# Designing a minibinder against a PLAT repeat-containing protein

The target is a PLAT repeat-containing protein from *Thiorhodococcus drewsii*.

Target sequence: MRLSPQQEINPSPFPLNVSQVQVPNGKYVKTGANVWSEYDASGKPTYKFRETNRDAWSVYLNDPSRNVQLQLDLHRKWVSYGEDGGPKRDLYRITSAKG

Starting binder: DEEEEDSERARRRRVRRIRRRLLALYREVRAAAAASGSAAIVQLLKIIASALKRLENMVAENESFSAKDEKRYDEVIDNMQRYFDSIN

All structures and outcomes here are computed rather than measured, with each effect judged by comparing predicted interfaces.

## The binder's third helix and its neighbor

The first mutant has phenylalanine in place of Tyr73, in helix 3. The starting design, our current lead, has no reliably modelled position on the target, so the tyrosine has no known partner. If you make this mutation, predicted binding stays put. Phe73 does rest against the target's Trp57, but that is not enough to replace the lead.

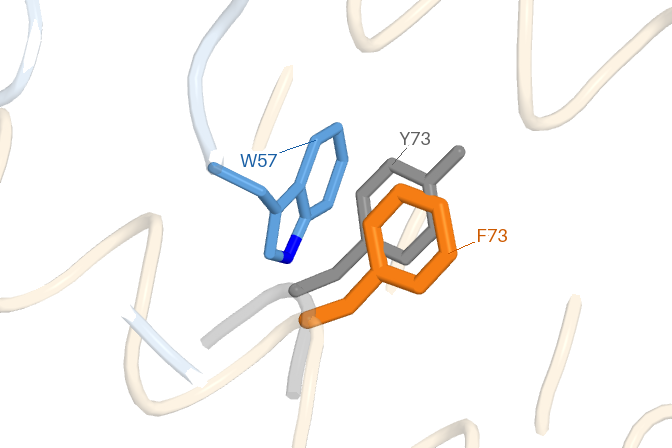
Phenylalanine in place of Tyr73 near the target's Trp57, with the old side chain gray, the new one orange and target residues blue. Only one of the repeated predictions is pictured each time, with dashes for its possible hydrogen bonds; some don't hold up in repeat predictions, and the text doesn't count them.

Next come lysine in place of Arg72 and arginine in place of both Tyr73 and Tyr83, all helix 3 residues without established contacts. In terms of binding, these presumably make the binder inferior to the current lead. Its placement stays uncertain. Trading two aromatic rings for charges may remove useful packing surface, though no single mutation can be blamed.

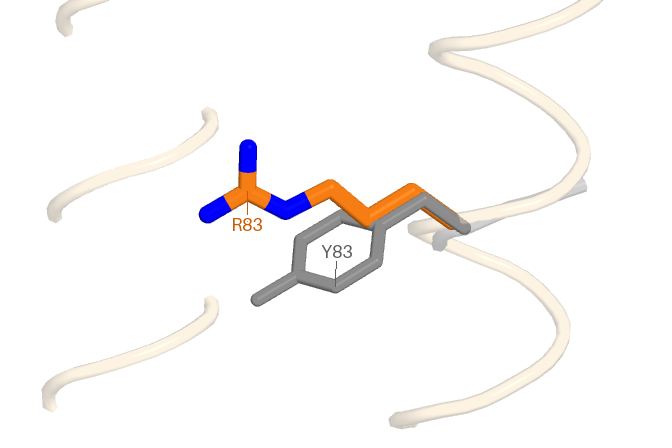
Arginine in place of Tyr83, with the old binder overlaid on the new pose and no target residue near enough to draw.

Another mutant combines leucine in place of Ala40, in helix 2, with alanine in place of Arg72 and lysine in place of Tyr73. Again, the old residues have no assignable partners. The predicted consequence is weakened binding, and no dependable pose emerges to explain it.

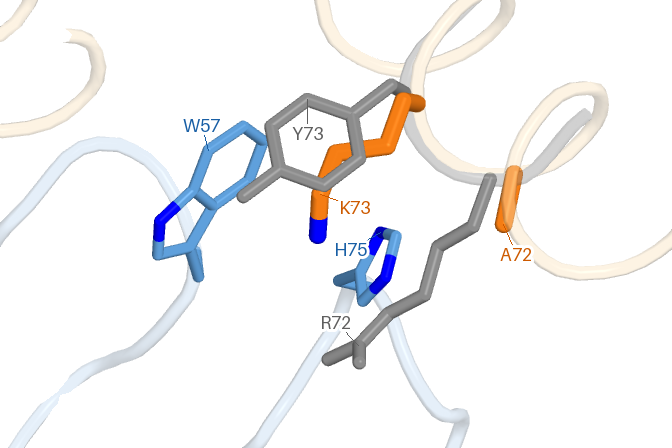
Alanine in place of Arg72 and lysine in place of Tyr73 near the target's Trp57 and His75, with the old binder overlaid on the new pose.

Now put valine in place of Ile47, a helix 2 residue likewise without defined contacts. With this mutation, the binder is predicted to hold the target far more firmly. A credible complex appears, with Val47 against the target's Leu16, Asp55 and Ala56. Valine is isoleucine shortened by one carbon, so the smaller side chain plausibly lets the helix settle into a tight space. This mutant becomes the current lead.

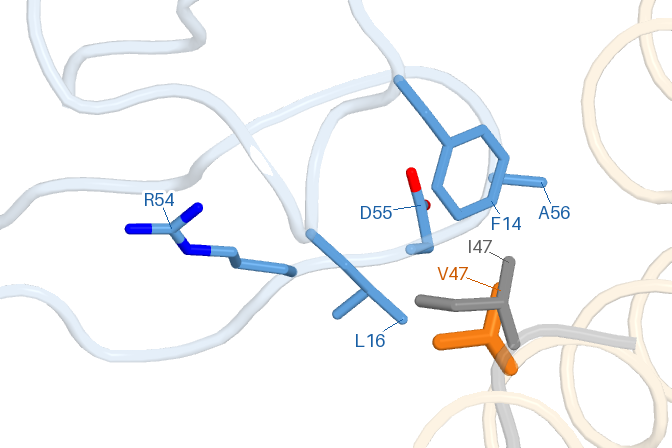
Valine in place of Ile47, with the target's Phe14, Leu16, Arg54, Asp55 and Ala56.

## Around the target's Pro11, Trp57 and Leu16

Consider alanine in place of Arg82, which only grazes the target's Pro11 from helix 3. If you make this mutation, computed binding is about unchanged. Ala82 has no lasting contact, and the binder's Tyr83 leaves the target's Asn17. Both interactions seem dispensable, and the lead stands.

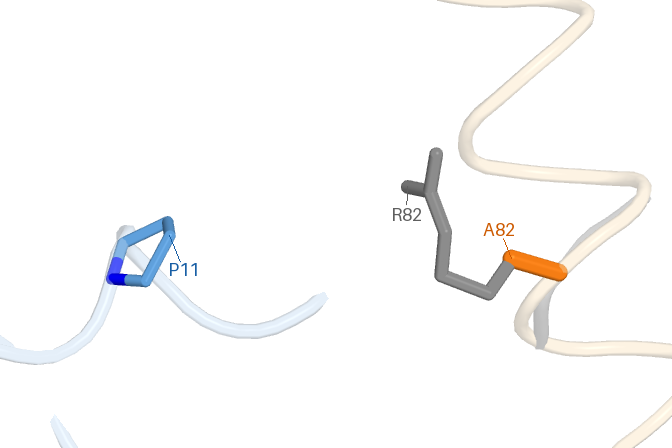
Alanine in place of Arg82, near the target's Pro11.

The following mutant has isoleucine in place of the binder's Arg54, which lies against the target's Trp57 from helix 2. This presumably makes it a far poorer binder than the current lead. The model can no longer place it with confidence. Arginine can lay its long chain and flat, charged tip along an aromatic ring, which a short, branched isoleucine probably cannot imitate.

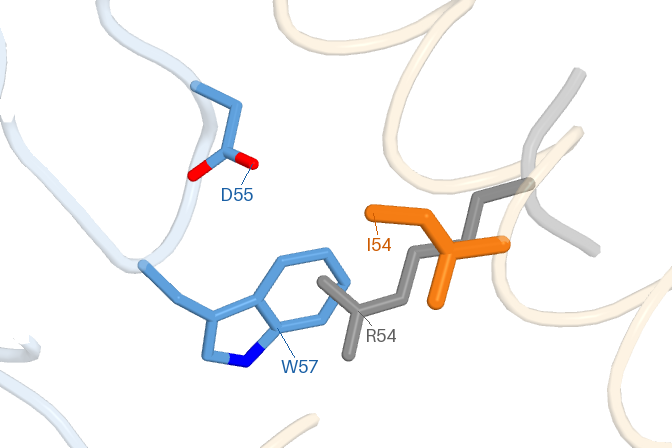
Isoleucine in place of the binder's Arg54, with the target's Asp55 and Trp57.

Also in helix 2, try tyrosine in place of Gln43, a residue that packs against the target's Leu16. The expected consequence is greatly weakened binding. Tyr43 keeps that contact and adds a hydrogen bond to the backbone of the target's Arg54. However, the binder's Leu44 loses the target's Phe14, and its Val76 loses the target's His75. The bulky ring may shift both helices, costing more than the new bond provides.

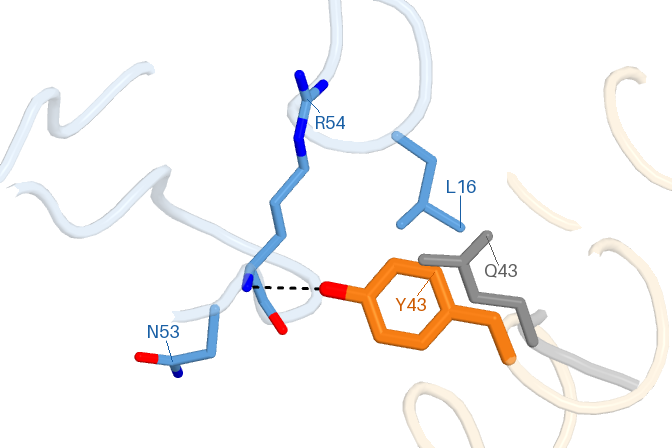
Tyrosine in place of Gln43, with the target's Leu16, Asn53 and Arg54.

## Beside the target's His75

In helix 3, take serine in place of Glu75, which hydrogen-bonds to the target's His75. With serine, the binder is modelled to hold the target less firmly. Ser75 hardly meets the histidine, probably because it is too short to keep the bond. The glutamate stays.

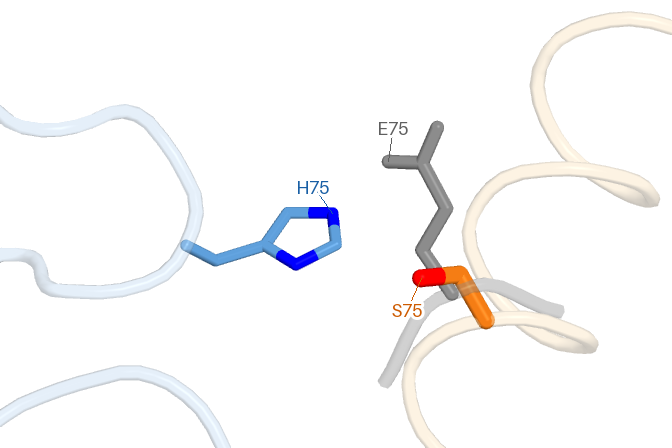
Serine in place of the binder's Glu75, beside the target's His75.

One turn earlier, put serine in place of Arg72, which leans on the target's His75 and sits near the target's positively charged Arg76. If you make this mutation, predicted binding goes up. Ser72 hydrogen-bonds to the target's Trp57, although the binder's Leu44 slips off the target's Leu16. The new bond and relief from charge repulsion are both plausible causes. The earlier alanine also removed the charge, but could not form this bond and came with other mutations. Ser72 joins Val47 in the current lead.

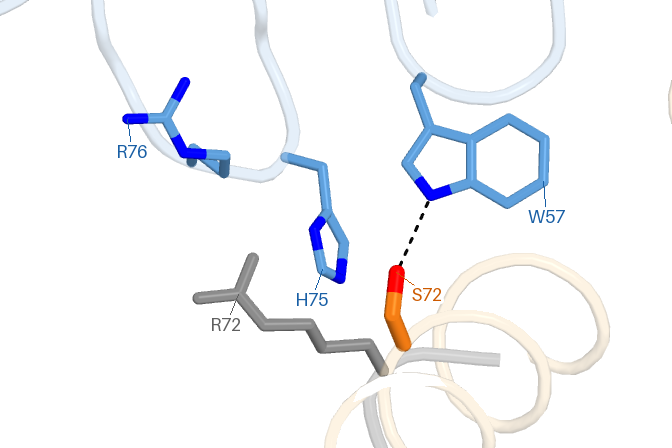
Serine in place of Arg72, with the target's Trp57, His75 and Arg76.

## The margins of the interface

The next mutant carries glutamine in place of Ser50, arginine in place of Asp85 and alanine in place of Ser86. Ser50, in helix 2, brushes the target's Asp55, while the other two, late in helix 3, have no steady partners. In terms of binding, the result is presumably on par with the current lead. Gln50 hydrogen-bonds to the target's Asn53 and the backbone of its Arg54, and positions 85 and 86 remain unengaged. Bonds at an exposed edge may do little more than replace bonds to water. None of these mutations is kept.

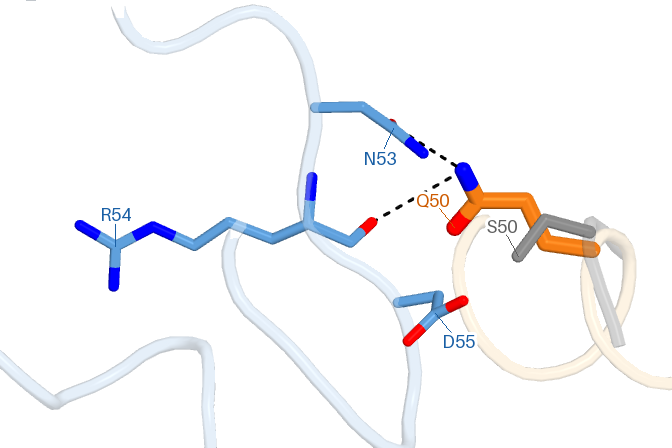
Glutamine in place of Ser50, with the target's Asn53, Arg54 and Asp55.

We return to alanine in place of Arg82, which in the current lead has no persistent target contact. The predicted consequence is preserved binding. Alanine makes no contact either, suggesting that this position lies outside the working interface. Arg82 remains.

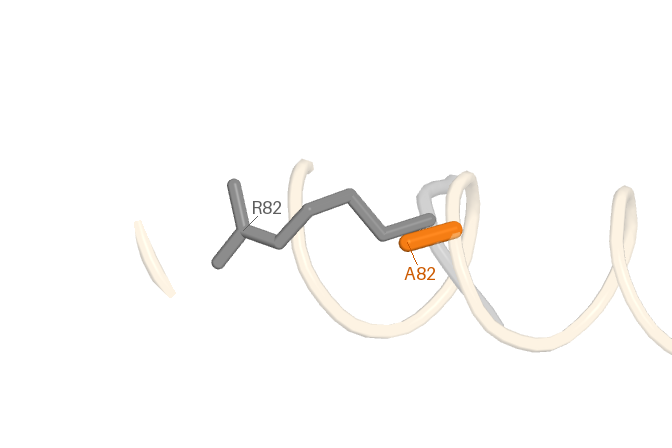
Alanine in place of Arg82, with no target residue close enough to show.

## Where the helices meet the target's loops

Consider glutamate in place of Val76, which packs from helix 3 against the target's Ala56, Trp57 and His75. With glutamate, the binder is expected to hold the target much less firmly. Glu76 still touches the alanine and tryptophan and now hydrogen-bonds to the histidine, while the binder's Leu44 regains the target's Leu16. The likely trouble is a charge confined among largely nonpolar neighbors: one hydrogen bond seldom repays the cost of stripping water from a carboxylate.

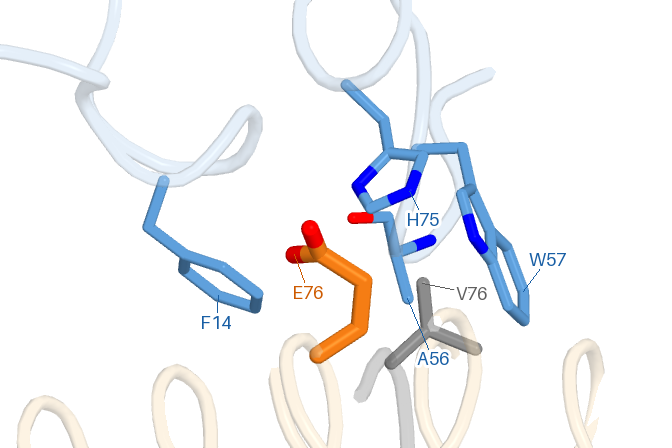
Glutamate in place of Val76, with the target's Phe14, Ala56, Trp57 and His75.

Next door, try aspartate in place of Glu75, which both bonds to and packs against the target's His75. If you make this mutation, modelled binding stays about level. Asp75 preserves both interactions, so the shorter acid evidently still reaches. The lead keeps glutamate at this step.

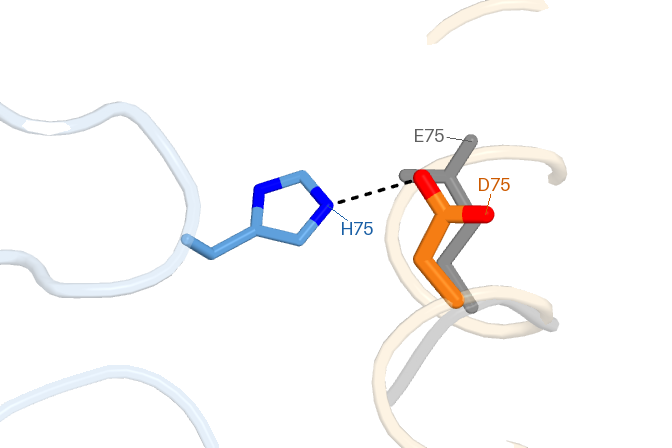
Aspartate in place of the binder's Glu75, beside the target's His75.

Now combine arginine in place of Gln43, alanine in place of Val47 and phenylalanine in place of Glu75. On the target, Gln43 touches Leu16, Val47 touches Leu16, Asp55 and Ala56, and Glu75 engages His75. Together, these mutations presumably leave the binder inferior to the current lead. Arg43 and Ala47 only skim the leucine, and Phe75 meets the histidine without a hydrogen bond. The binder's Ser72 also loses its bond to the target's Trp57, and Val76 leaves the target's Ala56. Alanine may underfill the space that valine suits, but the three effects cannot be separated.

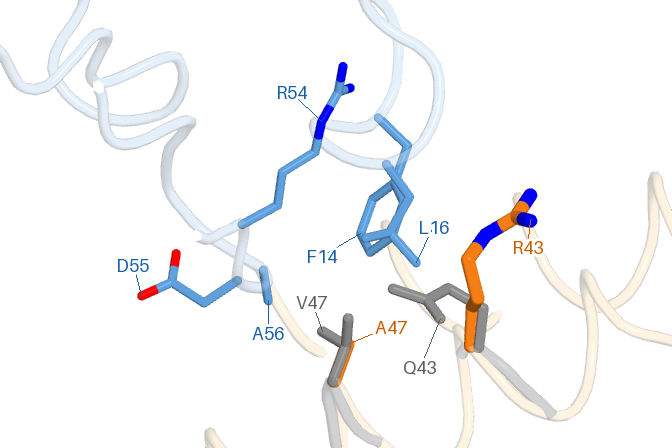
Alanine in place of Val47 and arginine in place of Gln43, with the target's Phe14, Leu16, Arg54, Asp55 and Ala56.

Further along helix 3, put leucine in place of Met80, which rests on the target's Phe14 and Ala56. The computed consequence is weakened binding. Leu80 keeps both partners, while the binder's Leu44 switches from the target's Phe14 to its Leu16. These contacts do not clearly explain the loss, though flexible, unbranched methionine may fit more closely.

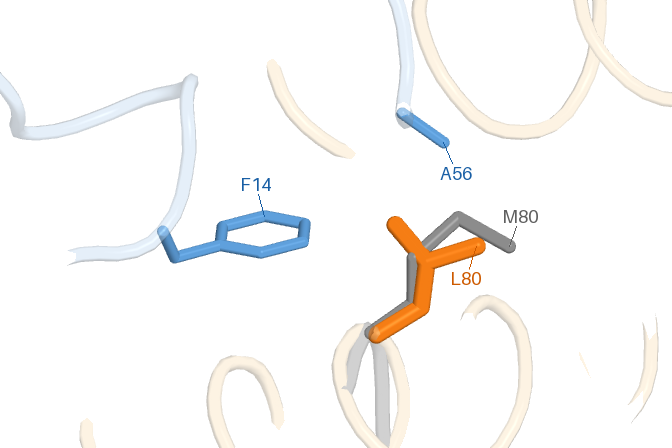
Leucine in place of Met80 near the target's Phe14 and Ala56, with the old binder overlaid on the new pose.

Another mutant has tyrosine in place of both Gln43 and Ala51, and phenylalanine in place of Tyr73. Gln43 contacts the target's Leu16, while Ala51, in helix 2, and Tyr73 both contact the target's Trp57. With these mutations, the binder is predicted to grip far less firmly, and it has no trustworthy pose. Tyr43 was already costly alone, and a large ring at position 51 could add crowding, although that is not tested separately.

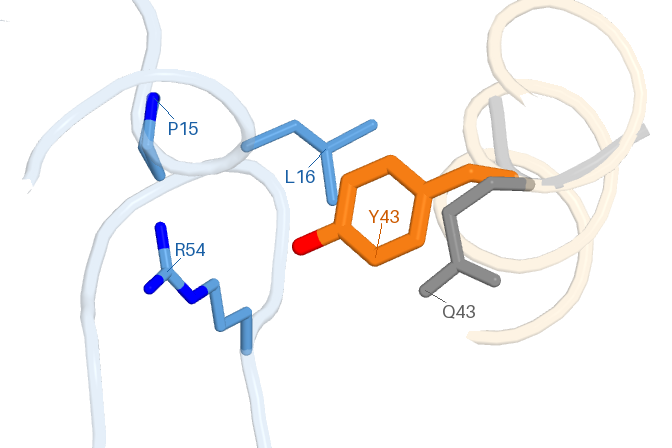
Tyrosine in place of Gln43 near the target's Pro15, Leu16 and Arg54, with the mutant overlaid on the earlier design's pose.

## The binder's ends and the face of helix 3

Take asparagine in place of Asp1, aspartate in place of Glu75 and arginine in place of Asp85. Asp1, in the N-terminal loop, and Asp85 have no stable target contacts, while Glu75 bonds to and packs against the target's His75. If you make all three mutations, predicted binding goes up. Asp75 keeps the hydrogen bond without the packing, and the other two positions still make no steady contact. The contacts do not explain the gain. Asp75 alone was neutral, as was the earlier combination containing Arg85, so no individual mutation earns the credit. All three pass into the current lead.

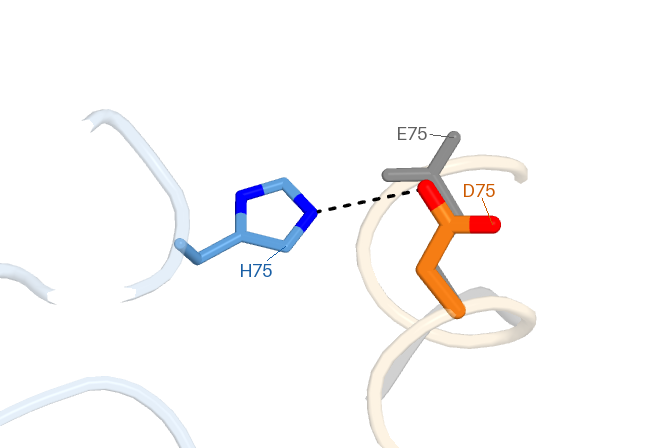
Aspartate in place of the binder's Glu75, with the target's His75.

The next mutant has tyrosine in place of Gln43, methionine in place of Val76 and phenylalanine in place of Tyr83. On the target, Gln43 meets Leu16, Val76 meets Ala56, Trp57 and His75, and Tyr83 meets Phe14 and Leu16. In terms of binding, this mutant is presumably far inferior to the current lead. Its placement becomes uncertain. Tyr43 could account for the drop by itself, so we learn little about Met76 or Phe83.

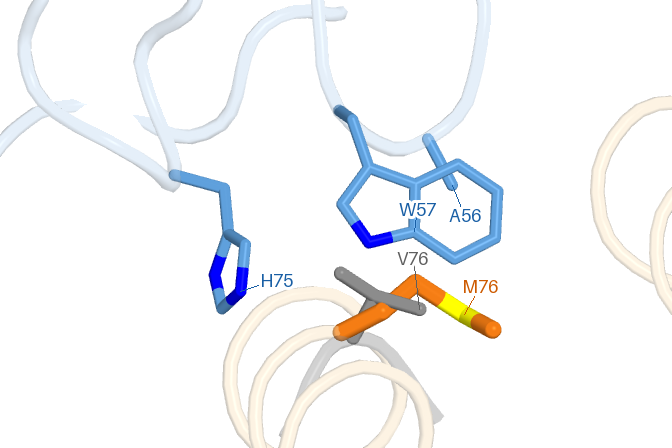
Methionine in place of Val76, with the target's Ala56, Trp57 and His75.

Consider lysine in place of Asp75, which hydrogen-bonds to the target's His75. The predicted consequence is weakened binding. Lys75 merely packs against the histidine. The binder's Ser72 moves its hydrogen bond from the target's Trp57 to that histidine, and the binder's Asn79 loses the target's Phe14. Together with the serine and phenylalanine mutants, this suggests that position 75 is best served by an acid able to bond to the histidine.

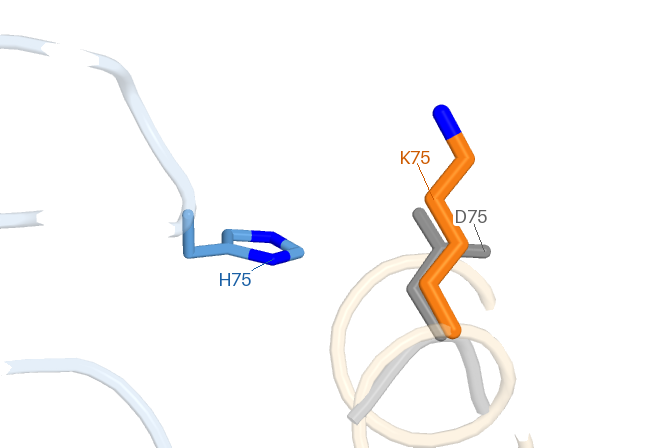
Lysine in place of the binder's Asp75, beside the target's His75.

## What this target asks of a binder

The best design overall carries Asn1, Val47, Ser72, Asp75 and Arg85. It has a confidently modelled interface and is predicted to bind far better than the starting design.

Final binder: NEEEEDSERARRRRVRRIRRRLLALYREVRAAAAASGSAAIVQLLKVIASALKRLENMVAENESFSAKDEKSYDDVIDNMQRYFRSIN

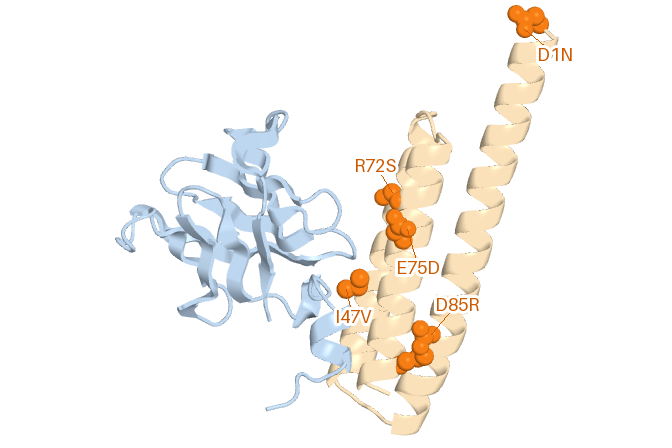
The whole final complex, with the target pale blue, the binder pale orange and side chains that differ from the start as orange spheres.

The predictions favor two helices covering the target's Phe14, Leu16, Ala56 and Trp57, with polar partners for its Asp55 and His75.

On binder helix 2, they favor a compact nonpolar valine at 47, glutamine at 43 against the target's Leu16, and arginine at 54, which in the final model both packs on the target's Trp57 and forms a salt bridge with its Asp55. The binder's Leu44 and Ala51 complete this face, though neither is tested alone.

On helix 3, they favor serine at 72 to bond with the target's Trp57, an acid at 75 to bond with its His75, nonpolar valine at 76 and methionine at 80. The binder's Tyr73 lies against the target's Trp57, its Asn79 against Phe14, and its Tyr83 against Phe14 and Leu16. Position 82 appears tolerant.

The predictions argue against tyrosine at binder position 43, isoleucine at 47 or 54, arginine at 72, serine or lysine at 75, glutamate at 76 and leucine at 80. They also discourage adding a hydrogen bond at the price of crowding the helices or burying a charge.